The site on this Brevibacillus glutaredoxin poses a mixed chemical problem. A helix and its neighbouring loops set hydrophobic side chains among polar and charged ones, so an antibody must cover the former without leaving the latter buried and unpaired.

Target sequence: MANTVIIYTQTTCGPCQEEKMWLTSQQVAFEDRDIRKNDAYFQEAISLGASMTPVTLIKKEDGEDIIIHGFDKEALKEALSL

Starting antibody Fv: VH: QVQLQESGPGLVAPSQSLSITCTVSGFSLSSSIMNWVRQPPGKGLEWLGMILSDGVIFYNSALKSRLSISKDNSKSQVFLKMNSLHTDDTARYYCARLVNMDLAYWGQGTTLTVSS VL: DIVLTQSPASLSASVGETVTITCRASGNIYKNLAWYQQKQGKSPQLLVYYADNLEDGVPSRFSGSGSGTQYSLKINSLQPEDFGSYYCQHQNLTRATFGGGTKLEIK

Modelled complex:
């Protein structure tokens, strides 16, 4: 069972950096999609309902995708069973 | 070469409606994010809204009830419509293309005067 | 919504002088701030993106700086072509906002 974790970020976004550091400390692999460097990532983040970064998309193999807005440690723990 | 060209009616009476067209070339509108910005005479820039490549639209909240943005990818055109015009809507209207979260390409703008 | 307060509203300076224009945000905007130049009768042009990166083709006498809520545009050794209006702009994902502008006039 492999969840795919994608985080939509901006380079100097403080909460984005905090989330990435926390995910790393929990040994969770993730793909960092910088929305300023790729207009497709910008549009993807907006399509997920984002008005700010970070936005975390967790793709479950056998469930619906989970979208987490902002660095929400409790929501991340729940979605990732940590 | 990227080009954006606005065209509109020039002069419109109060309470009527505005329609401005932005015609683009040198890039694919179907993969681009387009914005509308206006500038009243002698005043600053005011963002009006944007339309994403897939057609999703966001508006300036203060003007949302009067604005409509749309596009036609096959004609390479973006449209701005505004209802219930006031003399305060007198401005130069620009379309602009967003690249890497910044308004990198701008048209020349077209002037709208709202006057009886 | 973020409000951008730009100062000064107008500024007179001579060719060769150095000027600084400031933009204060009502909340942390995490360097998501751009600077635009508008010469008389022309459309705006992007100068600086992401607070401190020069757009290609912009002379090195321009520089942006700042973080958090405080941002600045500095123009070293003013040239005749630098006179005009300057705007800061912030983009969140779904909305944009401009500062009130600074008119830079020749003394």
């Amino acid at each position: 069972m492999a969840n795919t974790v994608i985080i939509y970020t901006q380079t100097t976004c403080g909460p984005c950096q905090e989330e990435k550091m926390w995910l790393t400390s929990q040994q969770v692999a993730f793909e960092d999609r910088d929305i300023r460097k790729n207009d497709a990532y910008f549009q993807e983040a907006i399509s997920l309902g984002a008005s700010m970064t970070p936005v975390t998309l967790i793709k479950k193999e056998d469930g619906e995708d989970i979208i987490i807005h902002g660095f929400d440690k409790e929501a991340l723990k729940e979605a990732l069973s940590l | 070469q990227v080009q954006l060209q606005e065209s509109g009616p020039g002069l419109v009476a109060p309470s009527q409606s505005l329609s401005i067209t932005c015609t683009v070339s040198g890039f694919s509108l179907s993969s681009s994010i387009m914005n509308w910005v206006r500038q009243p005479p002698g005043k600053g820039l005011e963002w009006l809204g944007m339309i994403l490549s897939d057609g999703v639209i966001f508006y300036n909240s203060a003007l949302k009830s009067r604005l409509s943005i749309s596009k036609d990818n096959s004609k390479s055109q973006v449209f701005l419509k505004m209802n219930s015009l006031h003399t305060d809507d007198t401005a130069r209207y620009y379309c602009a293309r967003l690249v890497n979260m910044d308004l990198a390409y701008w048209g020349q703008g077209t002037t709208l005067t709202v006057s009886s | 919504d973020i409000v951008l307060t730009q100062s000064p509203a107008s500024l007179s300076a001579s060719v060769g002088e150095t000027v600084t224009i400031t933009c204060r945000a009502s909340g942390n905007i995490y360097k998501n701030l751009a600077w635009y130049q508008q010469k008389q009768g022309k459309s705006p042009q992007l100068l600086v993106y992401y607070a401190d990166n020069l757009e290609d083709g912009v002379p090195s006498r321009f520089s942006g700086s700042g973080s958090g809520t405080q941002y600045s545009l500095k123009i070293n050794s003013l040239q005749p072509e630098d006179f005009g209006s300057y705007y800061c702009q912030h983009q969140n994902l779904t909305r944009a906002t401009f500062g009130g502008g600074t008119k830079l006039e020749i003394k």

Heavy and light chain residues carry the prefixes H: and L: and are numbered sequentially along each chain; target residues have no prefix. All structures are modelled, and every statement about binding is a prediction from those models, not a measurement.

In the starting design, the heavy chain meets the helix bearing D39, F42, Q43 and I46, and H:D102 forms a salt bridge with R36. The light chain reaches the loops around T12 and S51.

## Mutant 1

Engineered into the starting design, H:V99→N/L:K31→S is predicted to loosen binding. H:V99, in CDR-H3, only grazes D39, while L:K31, in CDR-L1, rests against T12. The mutant has no reliable pose, so neither its contacts nor the responsible edit can be identified.

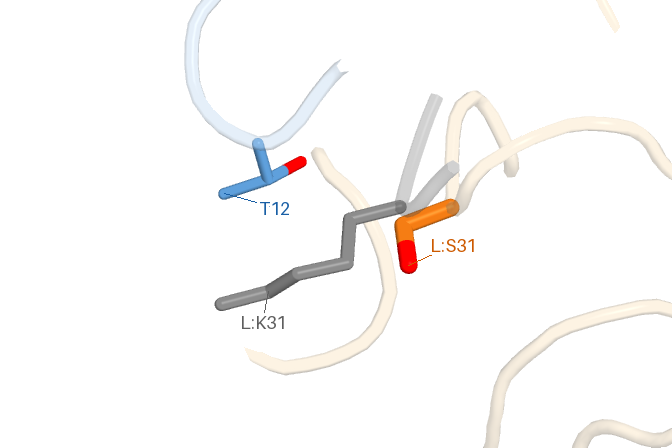
L:K31→S beside T12, with the old side chain in gray, the new one in orange and the target in blue. Each close-up shows one of several predicted models, with close polar atoms joined by dashes; some don't hold up in repeat predictions, and the text doesn't count them.

## Mutant 2

Incorporating H:D54→S/H:V99→I is expected to leave affinity about the same. H:D54, in CDR-H2, brushes Q43 and S47, and serine brushes only Q43. Isoleucine keeps the β-branched shape of valine and its faint contact with D39. Both positions appear peripheral, and the starting design is retained.

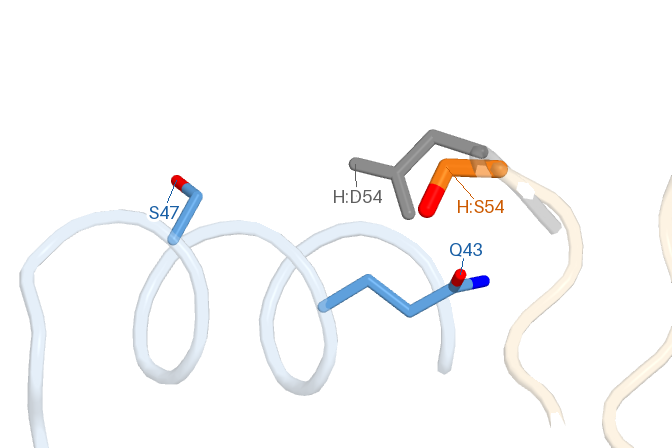
H:D54→S with Q43 and S47.

## Mutant 3

Modelled binding by H:S53→I/H:V99→P trails that of the starting design. H:S53 hydrogen-bonds to Q43 through both backbone and side chain. Isoleucine replaces its hydroxyl with bulk, and proline restricts the CDR-H3 backbone. Either could be disruptive, but the pose is too uncertain to tell.

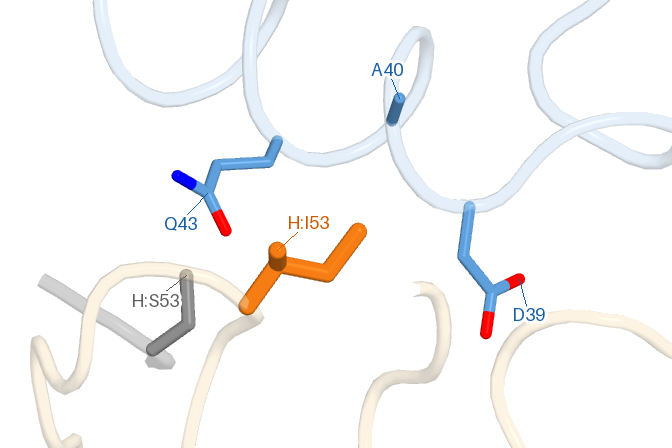
H:S53→I with D39, A40 and Q43.

## Mutant 4

In the starting design, H:D54→S/H:A104→V is predicted to preserve binding. H:S54 again just skims Q43, and neither alanine nor valine at H:104 makes lasting contact with the target. The interface changes little, and the edits are not kept.

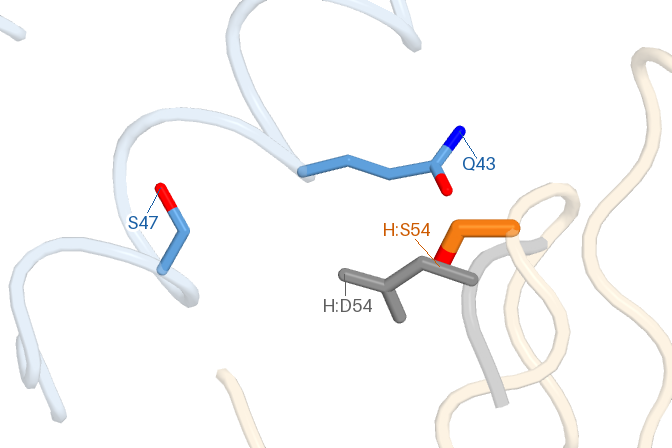
H:D54→S near Q43 and S47.

## Mutant 5

Incorporating L:Y30→S/L:Y50→F is not expected to alter affinity appreciably. L:Y30 loses its backbone hydrogen bond to T12. Phenylalanine at L:50, in CDR-L2, gives up the tyrosine's hydrogen bonds to T11 and T12 but still lies against both and R36. These exposed bonds may be worth little, since water can replace them. The starting design stands.

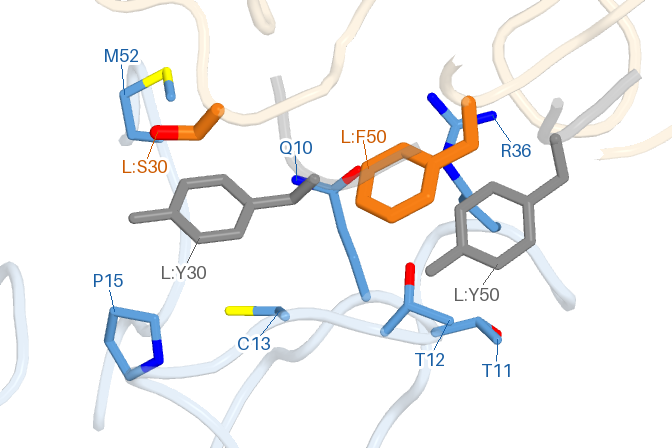
L:Y30→S/L:Y50→F with Q10, T11, T12, R36 and M52.

## Mutant 6

Computed binding by L:L93→R falls below that of the starting design. This CDR-L3 leucine nestles among I35, F42, I46, A50, S51 and M52. No dependable pose emerges with arginine, probably because this largely nonpolar pocket offers little to compensate a buried charge.

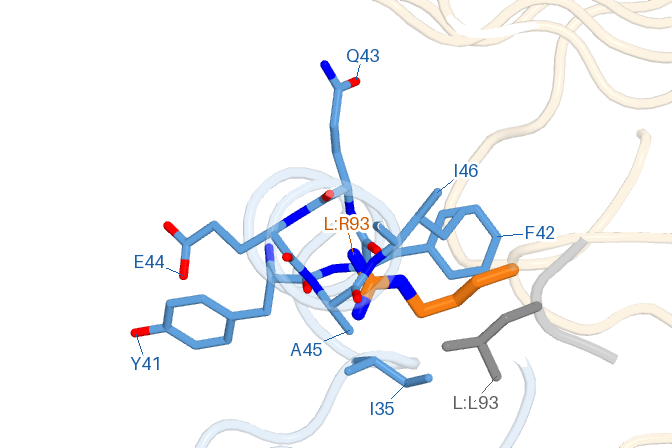
L:L93→R laid onto the earlier design's pose, with I35, F42 and I46.

## Mutant 7

Introduced into the starting design, H:S53→A/H:N100→A is predicted to maintain binding. H:A53 loses the side-chain hydrogen bond to Q43 but keeps the backbone one, and H:A100 retains the backbone bonds to R36 and D39. The main chain thus seems to do most of the work at both positions. Neither edit is carried forward.

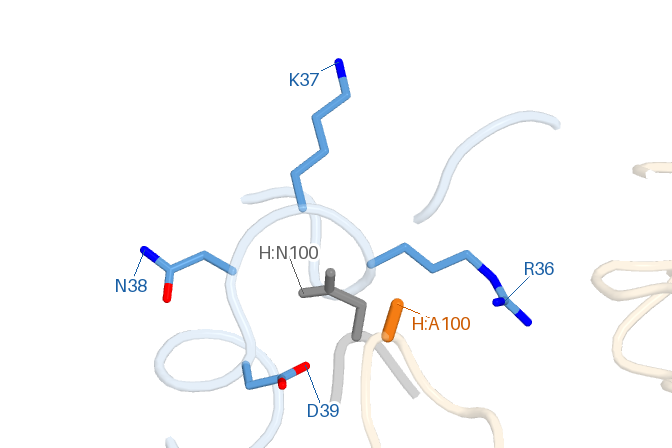
H:N100→A with R36, K37, N38 and D39.

## Mutant 8

Incorporating H:S30→A/L:K31→D is expected to boost affinity. H:30, in CDR-H1, has no persistent target contact with either side chain, and L:D31 touches T12 more lightly than lysine does. The contacts do not explain the gain. The charge reversal might suit a site bearing R36 and K37, but its effect is not isolated. This mutant becomes the best design so far.

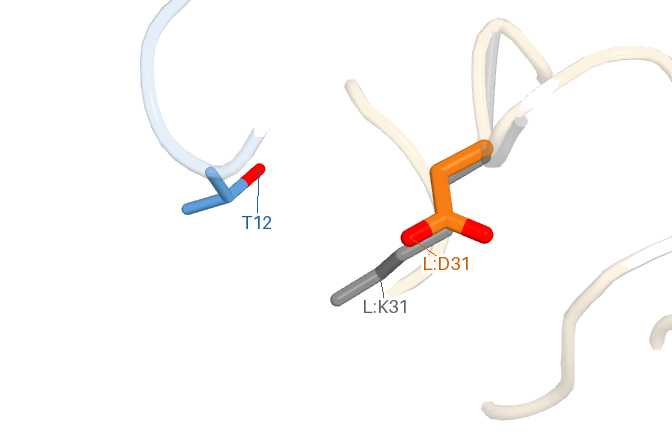
L:K31→D beside T12, with the old binder laid onto the new pose.

## Mutant 9

Modelled binding by H:D54→S/H:N100→H surpasses that of the best design so far. Histidine keeps the backbone bonds to R36 and D39 and extends side-chain packing from R36 to K37, while H:54 still only grazes Q43. Elsewhere, L:T94 gains contact with I46. The broader ring is a plausible contributor, since H:D54→S appears in two earlier neutral mutants, but it is never tested alone. Both edits are kept.

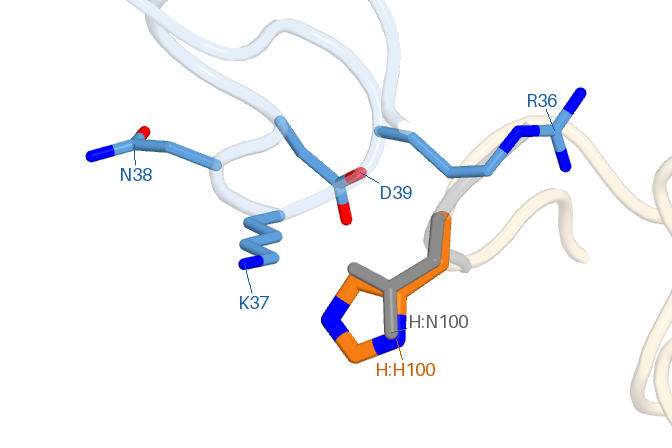
H:N100→H with R36, K37, N38 and D39.

## Mutant 10

Engineered into the best design so far, H:M101→G is predicted to loosen binding sharply. The methionine lies against Q10, I35, R36 and F42, spanning loops and helix. Glycine offers only a backbone hydrogen bond to R36. It probably leaves a cavity at the centre of the interface and may also make CDR-H3 more flexible.

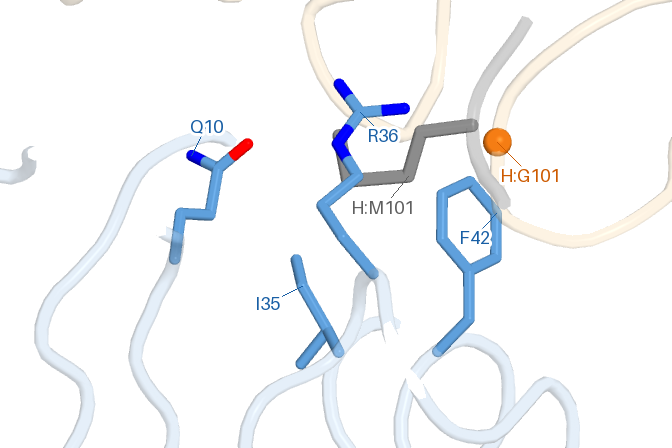
H:M101→G with Q10, I35, R36 and F42.

## Mutant 11

Incorporating L:T94→S is expected to raise affinity. Removing the methyl group reduces this CDR-L3 residue's contact with I46 to a light touch. L:Y49 takes over from L:Y50 against R36, and L:L93 loses contact with M52. The smaller side chain may let the light chain settle differently, though the contacts give no clear reason for the gain. The edit is carried forward.

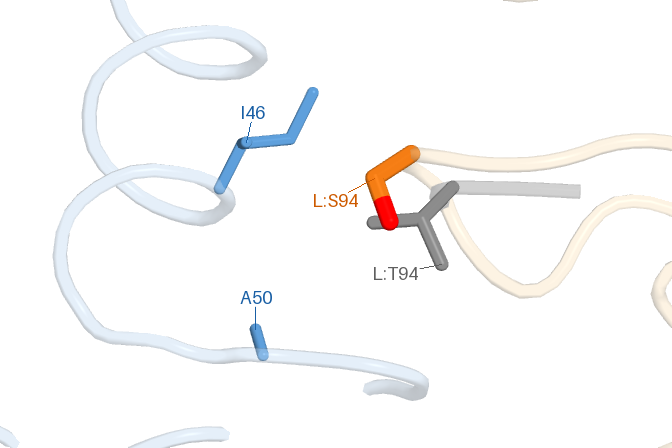
L:T94→S with I46 and A50.

## Mutant 12

Computed binding by L:Y49→D/L:L93→W trails that of the best design so far. Aspartate at framework position L:49 loses the ring's contact with R36 and forms no salt bridge in exchange. L:W93 gives up I46 but reaches M52 and T53 and hydrogen-bonds to the S51 backbone. L:N32 and L:Y50 gain contact with R36, while H:M101 and L:Y50 lose Q10 and L:Y30 loses M52. The lost ring, the bulkier pocket residue or both could be responsible.

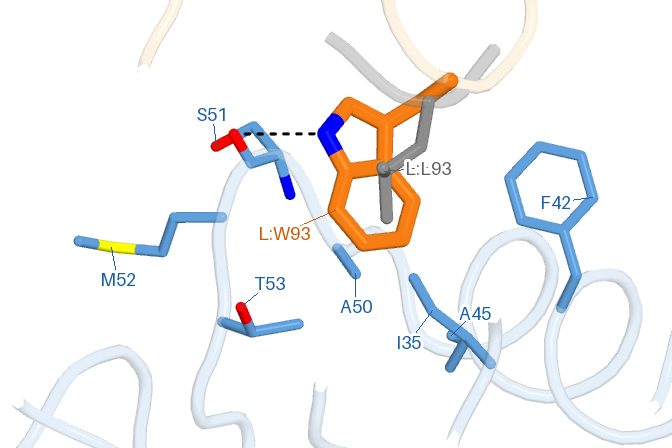
L:L93→W with I35, F42, S51, M52 and T53.

## Mutant 13

Added to the best design so far, L:Y49→W is predicted to tighten binding. Tryptophan keeps the contact with R36 and also reaches T11. Its larger aromatic face suits an arginine side chain and probably covers more of the adjoining loop. The edit is kept.

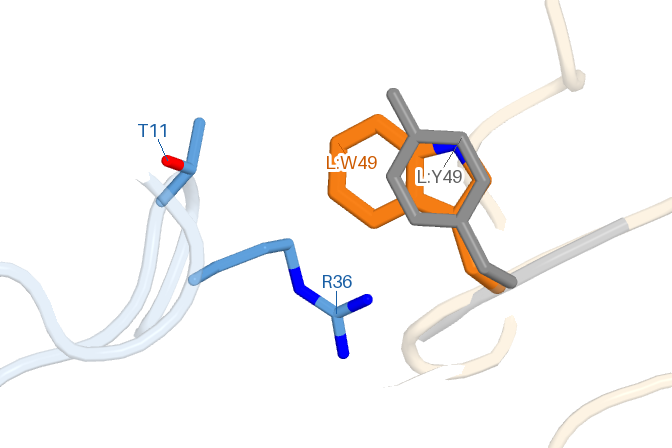
L:Y49→W with T11 and R36.

## Mutant 14

Incorporating L:Q91→I is expected to reduce affinity greatly. Glutamine and isoleucine both make only marginal contact with F42, so target contacts do not account for the loss. The glutamine may instead support the shape of CDR-L3 or its fit against the heavy chain.

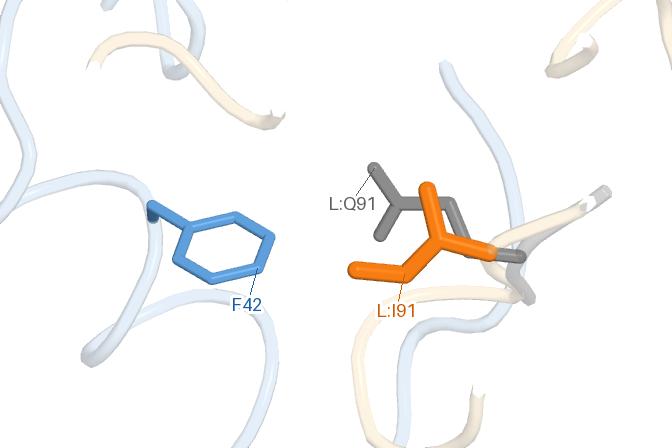
L:Q91→I beside F42.

## Mutant 15

Modelled binding by H:I33→R/H:F58→W falls far below that of the best design so far. H:I33 sits against F42 and Q43, and H:F58 against I46. The mutant cannot be placed on the target with confidence. A charge beside F42 or a larger ring beside I46 could each spoil the fit along the helix.

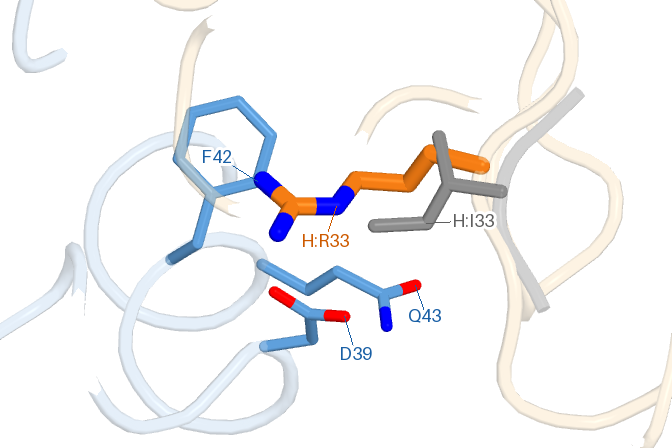
H:I33→R laid onto the earlier design's pose, with D39, F42 and Q43.

## Mutant 16

In the best design so far, L:N92→S is predicted to weaken binding markedly. The asparagine rests against S51, which serine scarcely reaches. L:W49 also loses T11, L:Y50 loses C13, and L:N53 loses its hydrogen bond to T12. New contacts from L:Y30 to P15, L:N32 to R36 and L:Y50 to T12 apparently do not compensate. L:N92 may therefore help position the light chain.

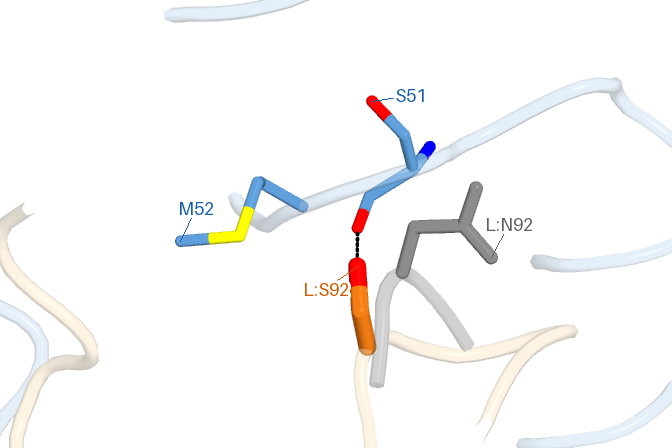
L:N92→S with S51 and M52.

## What the predictions favor

The best design overall is mutant 13, which carries H:S30→A/H:D54→S/H:N100→H/L:K31→D/L:Y49→W/L:T94→S. Its interface is modelled with confidence, and its predicted binding is far stronger than that of the starting design.

Final design: VH: QVQLQESGPGLVAPSQSLSITCTVSGFSLASSIMNWVRQPPGKGLEWLGMILSSGVIFYNSALKSRLSISKDNSKSQVFLKMNSLHTDDTARYYCARLVHMDLAYWGQGTTLTVSS VL: DIVLTQSPASLSASVGETVTITCRASGNIYDNLAWYQQKQGKSPQLLVWYADNLEDGVPSRFSGSGSGTQYSLKINSLQPEDFGSYYCQHQNLSRATFGGGTKLEIK

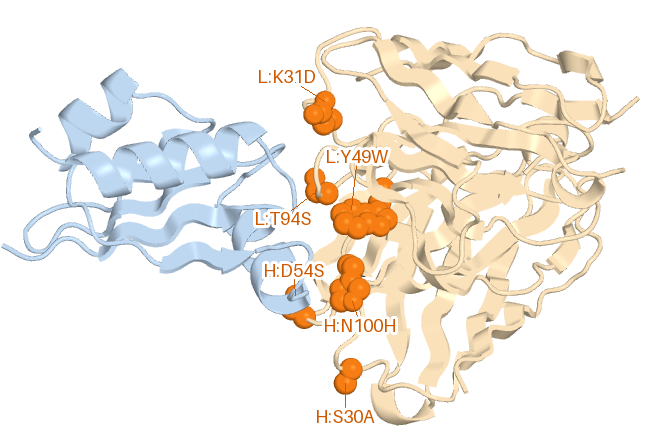
The final complex, with the target in pale blue, the binder in pale orange and side chains that differ from the start as orange spheres.

The predictions favor a hydrophobic core over I35, F42 and I46. A long nonpolar side chain at H:101 and leucine at L:93 occupy it, while H:I33, H:L52, H:F58 and H:L98 line the helix. R36 is enclosed by the H:D102 salt bridge, histidine at H:100 and a large aromatic ring at L:49, preferably tryptophan. Backbone hydrogen bonds from H:53 and H:100 secure Q43, R36 and D39.

In CDR-L3, the models prefer glutamine at L:91, asparagine at L:92 and serine at L:94. H:54 and the L:50 hydroxyl appear more forgiving. The changes to avoid are removing the H:101 side chain, placing a positive charge at L:93, and making L:91 hydrophobic or L:92 shorter. Extra bulk or charge elsewhere in the core is also suspect, although that evidence comes only from paired edits.